Tuning a minibinder against an LprI-like domain

The target, a lysozyme inhibitor LprI-like N-terminal domain-containing protein from Alkalimonas: MIFSLTLLAVSLHTAAIEELCPWPESGSQQQRYHQQLSCYDRELVKARRSLAQWEQHHTFVLQQHSQRTGRPAAFNSFKSAQETFAQLKEQHCRWQYQLQLPDVQQGAAYYKRCQLQLIKQRTEQLESLAAR

The starting binder, 66 residues long: VSEERVELIRAMVREHFPDPEEAERVAREAIAKFGGRIASEDELIFAVFRYLDEIRQTLVAREADR

Folding the sequences together gives this model.
């Protein structure tokens, strides 16, 4: 029952996402699943748009920096970092889905929570860097 | 194409698309795409899930824009 600090941190992030789209209190199992899936999908649309907004912000700032200084390295490195983040996110959430098999419903739930968690964390990082 | 793979794909499509007519249309598309040989069942299941999820995410995004 004793968890490491690392396990506690992961559990807290998972709990926050689960509170955003809780398992519905009523309905058949299929109705509850579809309601939860719909909630995750709507939250993912919002989260992906917010991340895209902050990516566009940093892209603009770094393009201006490159034009002003003649040094494009920071801009190029940011592009590569975001491409790597997208690949890591997909790979990390893939094995979280597959760990639940043969339960494809739990697989989908774990995948979507994983996507939401990583997207929101990255968005906060980009937002913080812009606020400096 | 094994009947077991076809039924697995159909079952997954029904989980993502409750409307029977839409589910049948999407199932035929998914069977055409994944019904051939794929190395393992777990790789097939994830590939089908990702295909269906991308379709669903496109639809949800369009609804949010209306």
């Amino acid at each position: 029952m004793i968890f490491s600090l690392t396990l506690l941190a992961v559990s807290l992030h998972t709990a926050a996402i689960e509170e955003l789209c809780p398992w519905p209190e009523s309905g058949s199992q299929q109705q509850r699943y579809h309601q939860q899936l719909s909630c995750y999908d709507r939250e993912l649309v919002k989260a992906r748009r917010s991340l895209a907004q902050w990516e566009q912000h940093h892209t603009f700032v770094l393009q201006q920096h490159s034009q002003r200084t003649g040094r494009p390295a920071a801009f190029n490195s940011f592009k590569s970092a975001q491409e790597t983040f997208a690949q890591l996110k997909e790979q990390h959430c893939r094995w979280q889905y597959q760990l639940q098999l043969p339960d494809v419903q739990q697989g989908a739930a774990y995948y979507k929570r994983c996507q939401l968690q990583l997207i929101k964390q990255r968005t906060e990082q980009l937002e913080s860097l812009a606020a400096r | 194409v094994s009947e077991e793979r076809v039924e697995l794909i159909r079952a997954m499509v029904r989980e993502h698309f409750p409307d029977p007519e839409e589910a049948e249309r999407v199932a035929r598309e998914a069977i055409a795409k994944f019904g051939g040989r794929i190395a393992s069942e777990d790789e097939l299941i994830f590939a089908v899930f990702r295909y269906l999820d991308e379709i669903r995410q496109t639809l949800v995004a369009r609804e949010a824009d209306r």

The site is mostly helical. The target's Y97, L101, A108 and Y111 form a largely nonpolar patch, bordered by charged residues including E90, R94 and K112. Farther along lie its D41, V45, R48 and R49. The binder lays its third helix across both areas, while its first helix reaches the target's Q30 and Q105. All structures and binding effects here are computed, not measured.

Mutations are always in the binder, and each design is built on and compared with the best so far, which I call the template.

Should G36->D + F46->W + D53->H be avoided? G36, in the second helix, makes no lasting contact. F46 rests on the target's R94, Y97, Q98 and Y111, and D53 forms a salt bridge with its K112 but sits near its acidic D41. No, predicted binding improves greatly, and this becomes the template. W46 covers R94, Y97 and Y111, while H53 lies against Y111 and hydrogen-bonds to K112. D36 stays clear, and the binder's E54 picks up the target's R48. A broader ring and relief from charge repulsion may both help, though neither is tested alone.

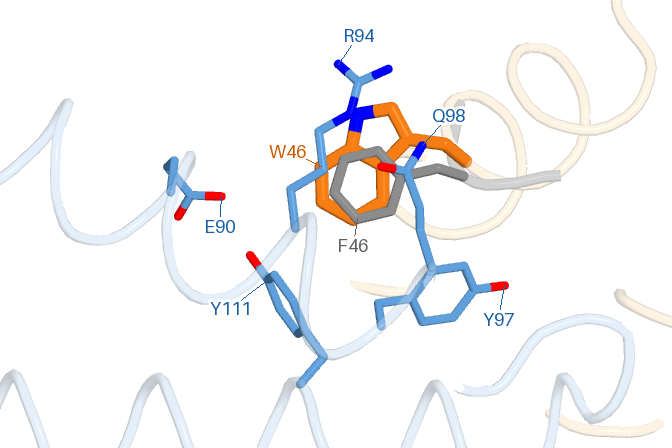
F46->W near the target's R94, Y97 and Y111, with the old side chain gray, the new one orange and target residues blue. Only one of the repeated predictions is pictured each time, with dashes for its possible hydrogen bonds; some don't hold up in repeat predictions, and the text doesn't count them.

What's the verdict on E15->N + F49->L + E54->L? E15 hydrogen-bonds to the target's H34 and Q105, F49 sits against its Y97, A108 and Y111, and E54 pairs with its R48. Unfavourable, with weaker predicted binding. N15 loses the hydrogen bond to Q105 and L54 loses the salt bridge. L49 keeps the same neighbours but may fill the space less well than a ring.

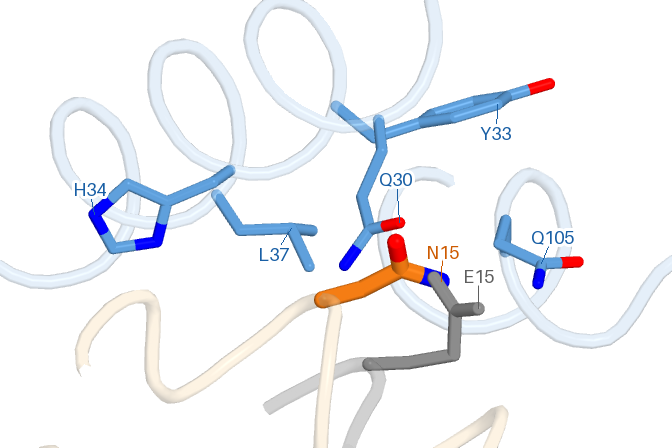
E15->N near the target's H34 and Q105.

Before I put E43->D + Q57->N on the order sheet, does it hurt binding? E43 pairs with the target's R94, and Q57 hydrogen-bonds to its D41 and R48. Yes, modelled binding suffers. D43 keeps its salt bridge, but N57 only grazes its partners. Asparagine is one carbon shorter than glutamine and probably cannot reach.

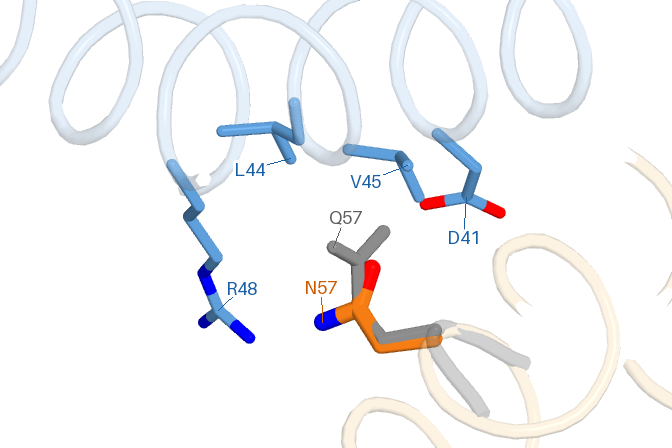
Q57->N near the target's D41 and R48.

Does E15->F + H53->E + A61->L retain, exceed or fall short of the template's binding? E15 bonds to the target's H34 and Q105, H53 meets its Y111 and K112, and A61 touches its V45 and R49. It falls far short in the prediction. F15 trades hydrogen bonds for packing on the target's Y33 and Q105, and L61 hardly meets V45. E53 pairs with K112 but puts negative charge back beside the target's D41, a plausible penalty.

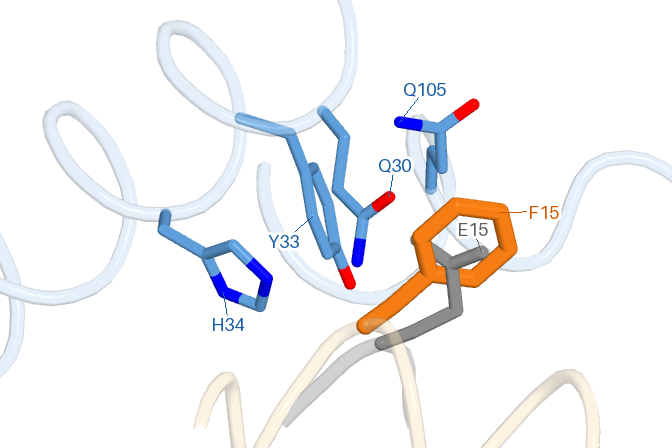
E15->F near the target's Y33 and Q105.

Should R50->Q + A61->P + D65->E be avoided? R50 pairs with the target's E90 and leans on its Y111, while A61's backbone and D65 both engage its R49. Yes, predicted binding drops. Q50 hydrogen-bonds to Y111, but both salt bridges are gone. Proline also lacks the backbone NH that a helix needs, so P61 may distort this end.

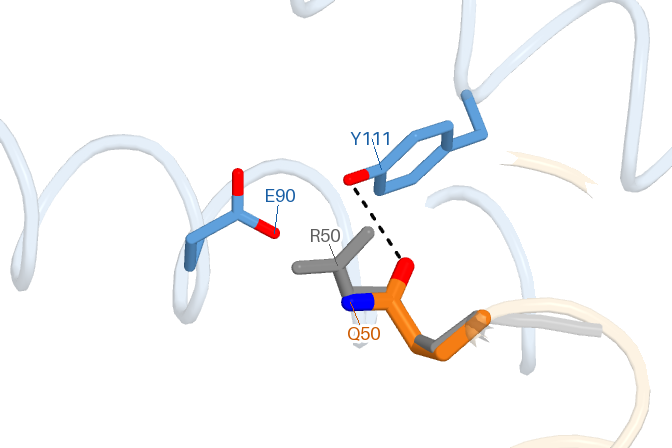
R50->Q near the target's E90 and Y111.

What's the verdict on P18->Y + R56->L + A64->Y? The loop residue P18 brushes the target's H34, R56 pairs with its D41, and A64 grazes its R49. Unfavourable, as computed binding weakens. Y18 settles on H34 and Y64 on the target's K46, but this peripheral packing apparently cannot offset the costs, which include the salt bridge to D41.

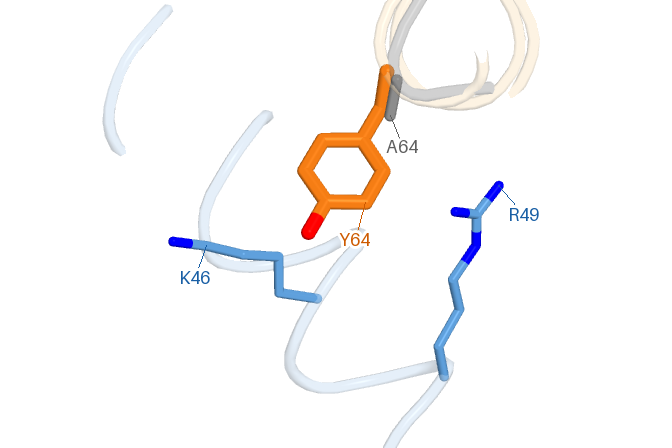
A64->Y near the target's K46 and R49.

Would ordering I45->A + W46->F + R50->Y cost any binding? I45 rests on the target's Y97 and L101, W46 on its R94, Y97 and Y111, and R50 on its E90 and Y111. No, the prediction is essentially neutral, and the template stays. A45 still touches L101 and makes a backbone hydrogen bond with Y97, F46 covers the patch, and Y50 makes little contact. Either ring seems workable at 46, and the E90 salt bridge looks dispensable here.

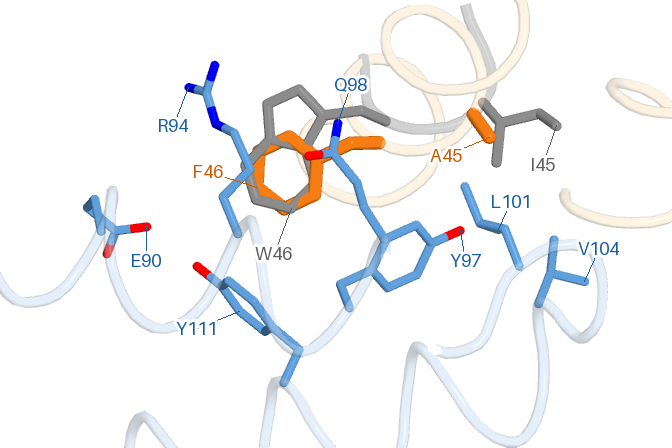
W46->F and I45->A near the target's R94, Y97, L101 and Y111.

How does I45->E + R50->E + R56->Q compare with the template? I45 lies on the target's Y97 and L101, and the arginines pair with its E90 and D41. Predicted binding falls well short. E45 and Q56 scarcely touch the target, and E50 faces the like charge of E90. Repulsion there, plus a charge beside the nonpolar patch, probably costs more than simply losing a salt bridge.

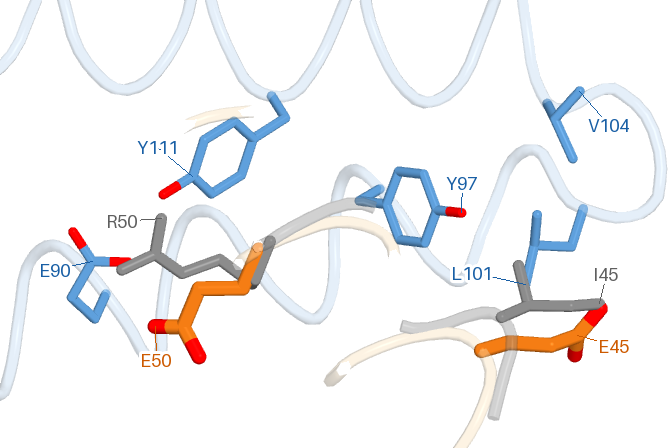
I45->E and R50->E near the target's E90, Y97 and L101.

Should H16->K + D42->R + F49->N be avoided? H16 skims the target's A108, D42 touches its L101, and F49 sits among its Y97, A108 and Y111. Yes, predicted binding drops sharply. The binder cannot be placed reliably, so there are no new contacts to read. Replacing a central ring with a small polar group is one suspect.

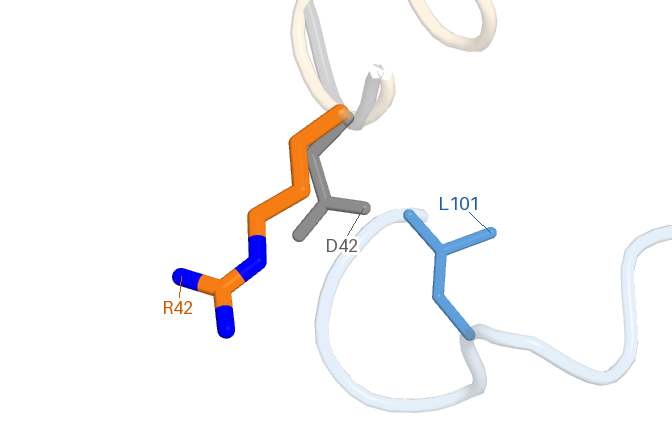
D42->R near the target's L101, with the variant laid onto the template's pose.

What's the verdict on F49->W + R50->I? F49 contacts the target's Y97, A108 and Y111, and R50 its E90 and Y111. Neutral: expected binding is about unchanged, so the template stays. W49 extends to the target's K112 and I50 still packs on Y111. The extra packing may balance the salt bridges lost at the binder's 50 and 56.

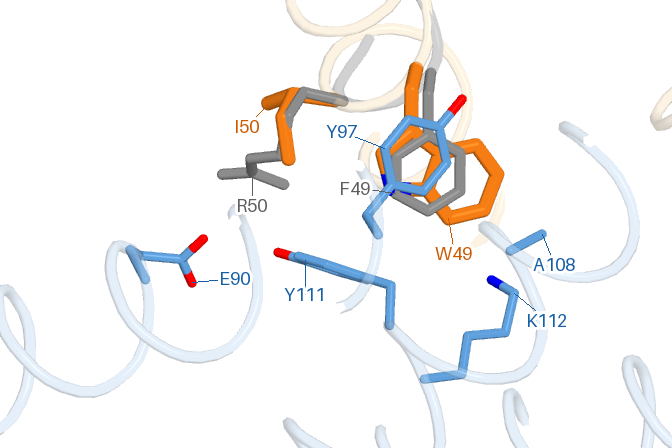
F49->W and R50->I near the target's Y97, Y111 and K112.

Before D42->I + F49->Y goes on the order sheet, does it hurt binding? D42 touches the target's L101, and F49 its Y97, A108 and Y111. Yes, predicted binding suffers badly, and no trustworthy pose emerges. Since tryptophan fits at 49, size alone is an unlikely cause. Tyrosine's hydroxyl may be unwelcome, or D42, near the start of its helix, may stabilize that helix.

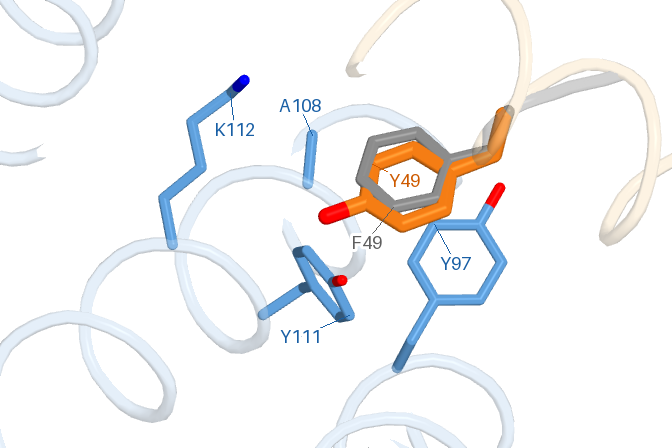
F49->Y near the target's Y97, A108 and Y111, with the variant laid onto the template's pose.

Does P18->L + W46->L + H53->Q match, beat or trail the template? P18 brushes the target's H34, W46 spans its R94, Y97 and Y111, and H53 meets its Y111 and K112. It trails by a wide margin in the prediction. Q53 keeps histidine's contacts, but L46 no longer reaches Y111, suggesting that 46 needs a broad ring. L18 packs on the target's Q30 and H34, while the binder's E15 loses its hydrogen bonds.

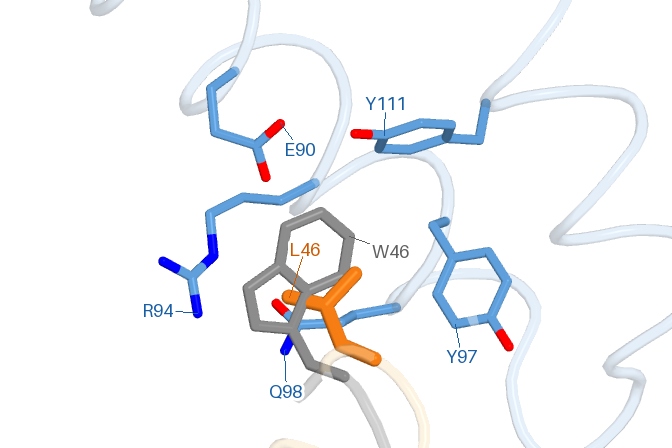
W46->L near the target's R94, Y97 and Y111.

Should I45->Q + Q57->R + D65->L be avoided? I45 rests on the target's Y97 and L101, Q57 bonds to its D41 and R48, and D65 pairs with its R49. Yes, computed binding drops steeply. Q45 stays in contact, but R57 brings positive charge up to R48, and the salt bridges from the binder's 54 and 65 vanish. Poor charge matching is the likely problem.

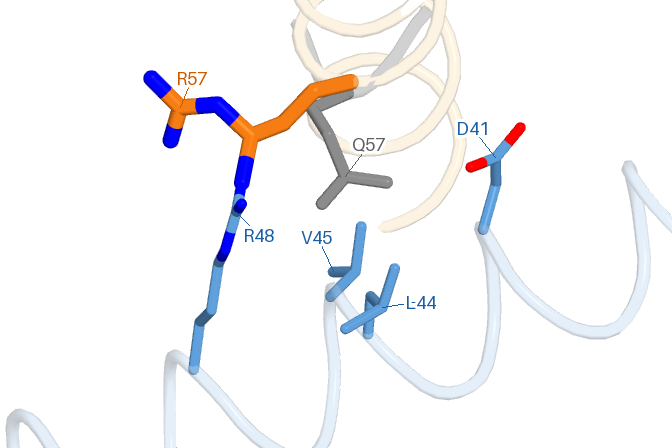
Q57->R near the target's D41 and R48.

What's the verdict on E41->D + Y51->F? Neither binder residue, both in the third helix, has a lasting contact with the target. Neutral, with predicted binding about the same and the template kept. The replacements stay out of the interface too, as fits conservative changes away from the site.

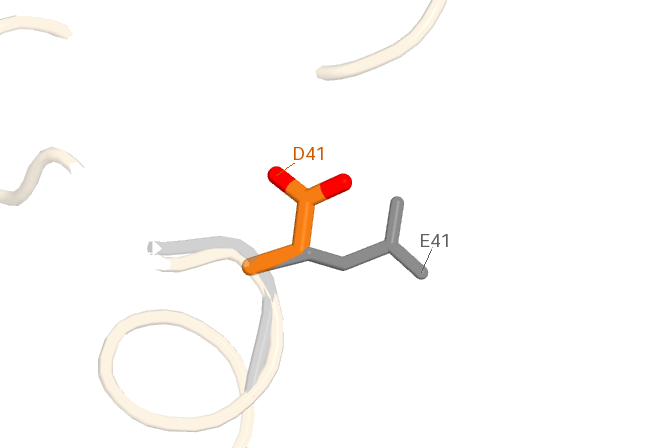
The binder's E41->D, with no target residue close enough to draw.

If I order D42->S + Q57->E, do I lose binding? D42 touches the target's L101, and Q57 bonds to its D41 and R48. Yes, modelled binding suffers. S42 leaves L101. E57 forms a salt bridge with R48, but the binder's E54 loses its own, and the bonds to D41 disappear. Glutamine both donates and accepts hydrogen bonds, which probably suits this mixed-charge spot better.

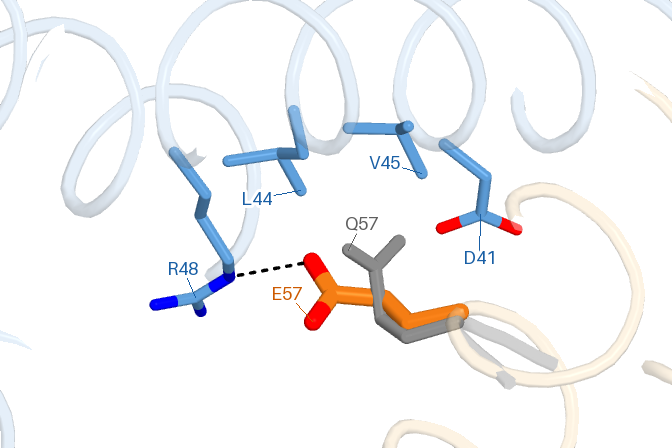
Q57->E near the target's D41 and R48.

Does E15->Q + A64->L retain, exceed or fall short of the template's binding? E15 hydrogen-bonds to the target's H34 and Q105, and A64 grazes its R49. Predicted binding exceeds it, making this the new template. Q15 packs on Q105 without those hydrogen bonds, L64 reaches the target's V45, and the binder's R50 regains a hydrogen bond to Y111. Nonpolar packing on V45 is an appealing explanation, but either mutation could be responsible.

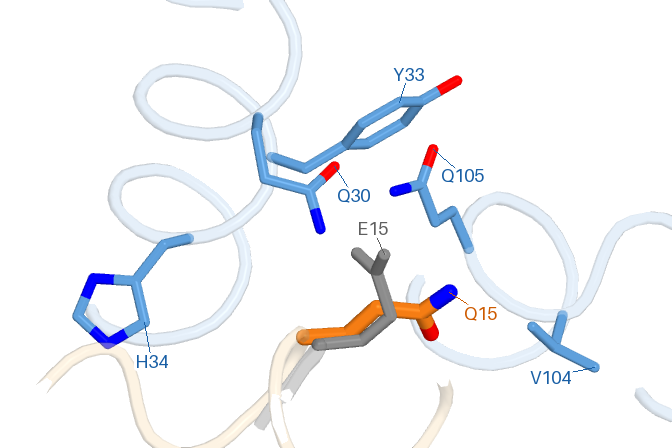
E15->Q near the target's H34 and Q105.

Should I45->A + A47->S be avoided? I45 rests on the target's Y97 and L101, while A47 has no stable contact. Not necessarily; the prediction is neutral, and the template stays. S47 remains clear, and A45 again touches L101 and bonds to Y97 through the backbone. Bulk seems optional at 45.

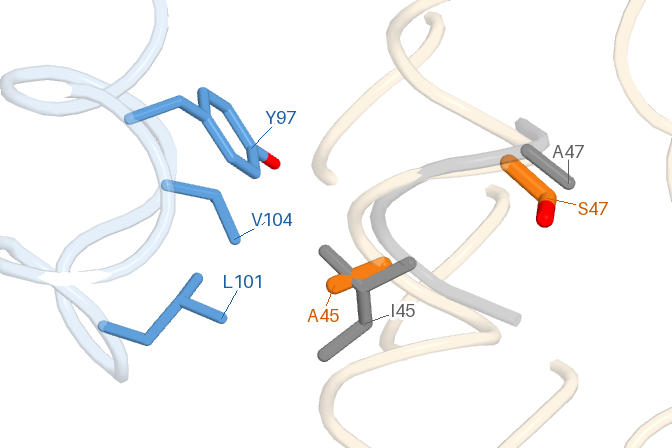
I45->A and A47->S, shown with the target's Y97, L101 and V104.

What's the verdict on A11->L + V26->G + R50->K? A11 and V26, in the first and second helices, make no lasting contact, while R50 engages the target's E90 and Y111. Unfavourable, with lower predicted binding. L11 gains the target's V104, and K50 keeps the salt bridge and hydrogen bond. However, packing on Y111 is lost, as is the pairing of the binder's E43 with R94. Glycine at 26 may also loosen the fold.

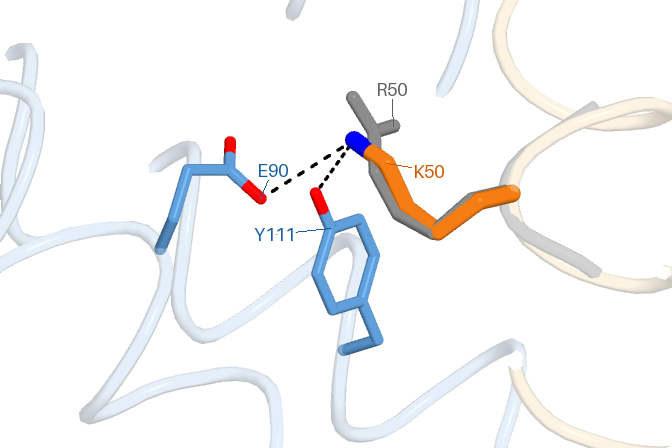
R50->K near the target's E90 and Y111.

Before I order I45->S + Y51->L + V60->A, does it hurt binding? I45 lies on the target's Y97 and L101, Y51 is out of contact, and V60 nestles against its D41, R42 and V45. Yes, expected binding suffers. S45 hydrogen-bonds to Y97 and L51 stays clear, but A60 touches only D41, and the binder's 54 and 61 lose their bonds to the target's R48 and R49. Shrinking V60 plausibly unseats this end of the helix.

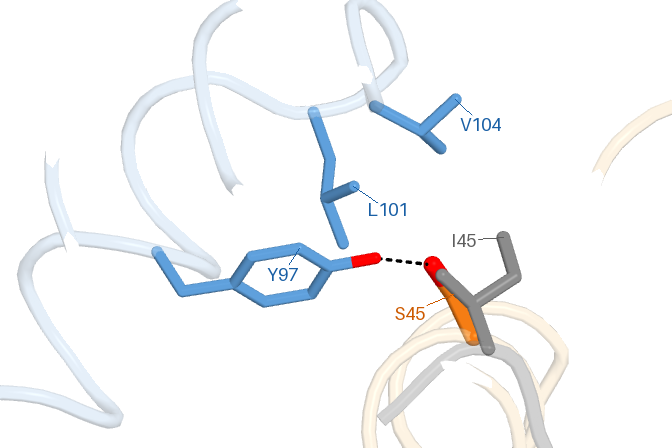
I45->S near the target's Y97 and L101.

The best design overall carries G36->D + F46->W + D53->H and E15->Q + A64->L. It is predicted to bind far better than the start, with a confidently modelled interface.

Its sequence: VSEERVELIRAMVRQHFPDPEEAERVAREAIAKFGDRIASEDELIWAVFRYLHEIRQTLVARELDR

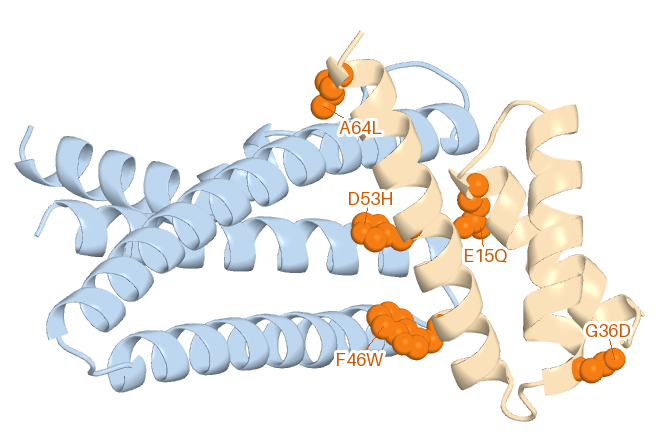
The final complex, with the target pale blue, the binder pale orange and side chains that differ from the start as orange spheres.

So what does this target want? Mutations came in groups, so single-position lessons are inferences. The predictions favor tryptophan or phenylalanine at the binder's 46 and 49, over the target's Y97 and Y111, and isoleucine or alanine at 45. They favor histidine at 53, near the target's D41 and K112, and glutamine at 57 to bridge its D41 and R48. Valine at 60 and leucine at 64 cover the target's V45, and glutamine suits 15.

Around that core, the predictions favor keeping the binder's D42 and the salt bridges from its E43, E54, R56 and D65. Arginine at 50 pairs with the target's E90, though isoleucine and tyrosine appear in neutral designs. They disfavor designs with acids at 50 or 53, polar residues at 45, leucine at 46, leucine, asparagine or tyrosine at 49, and a shorter or charged side chain at 57.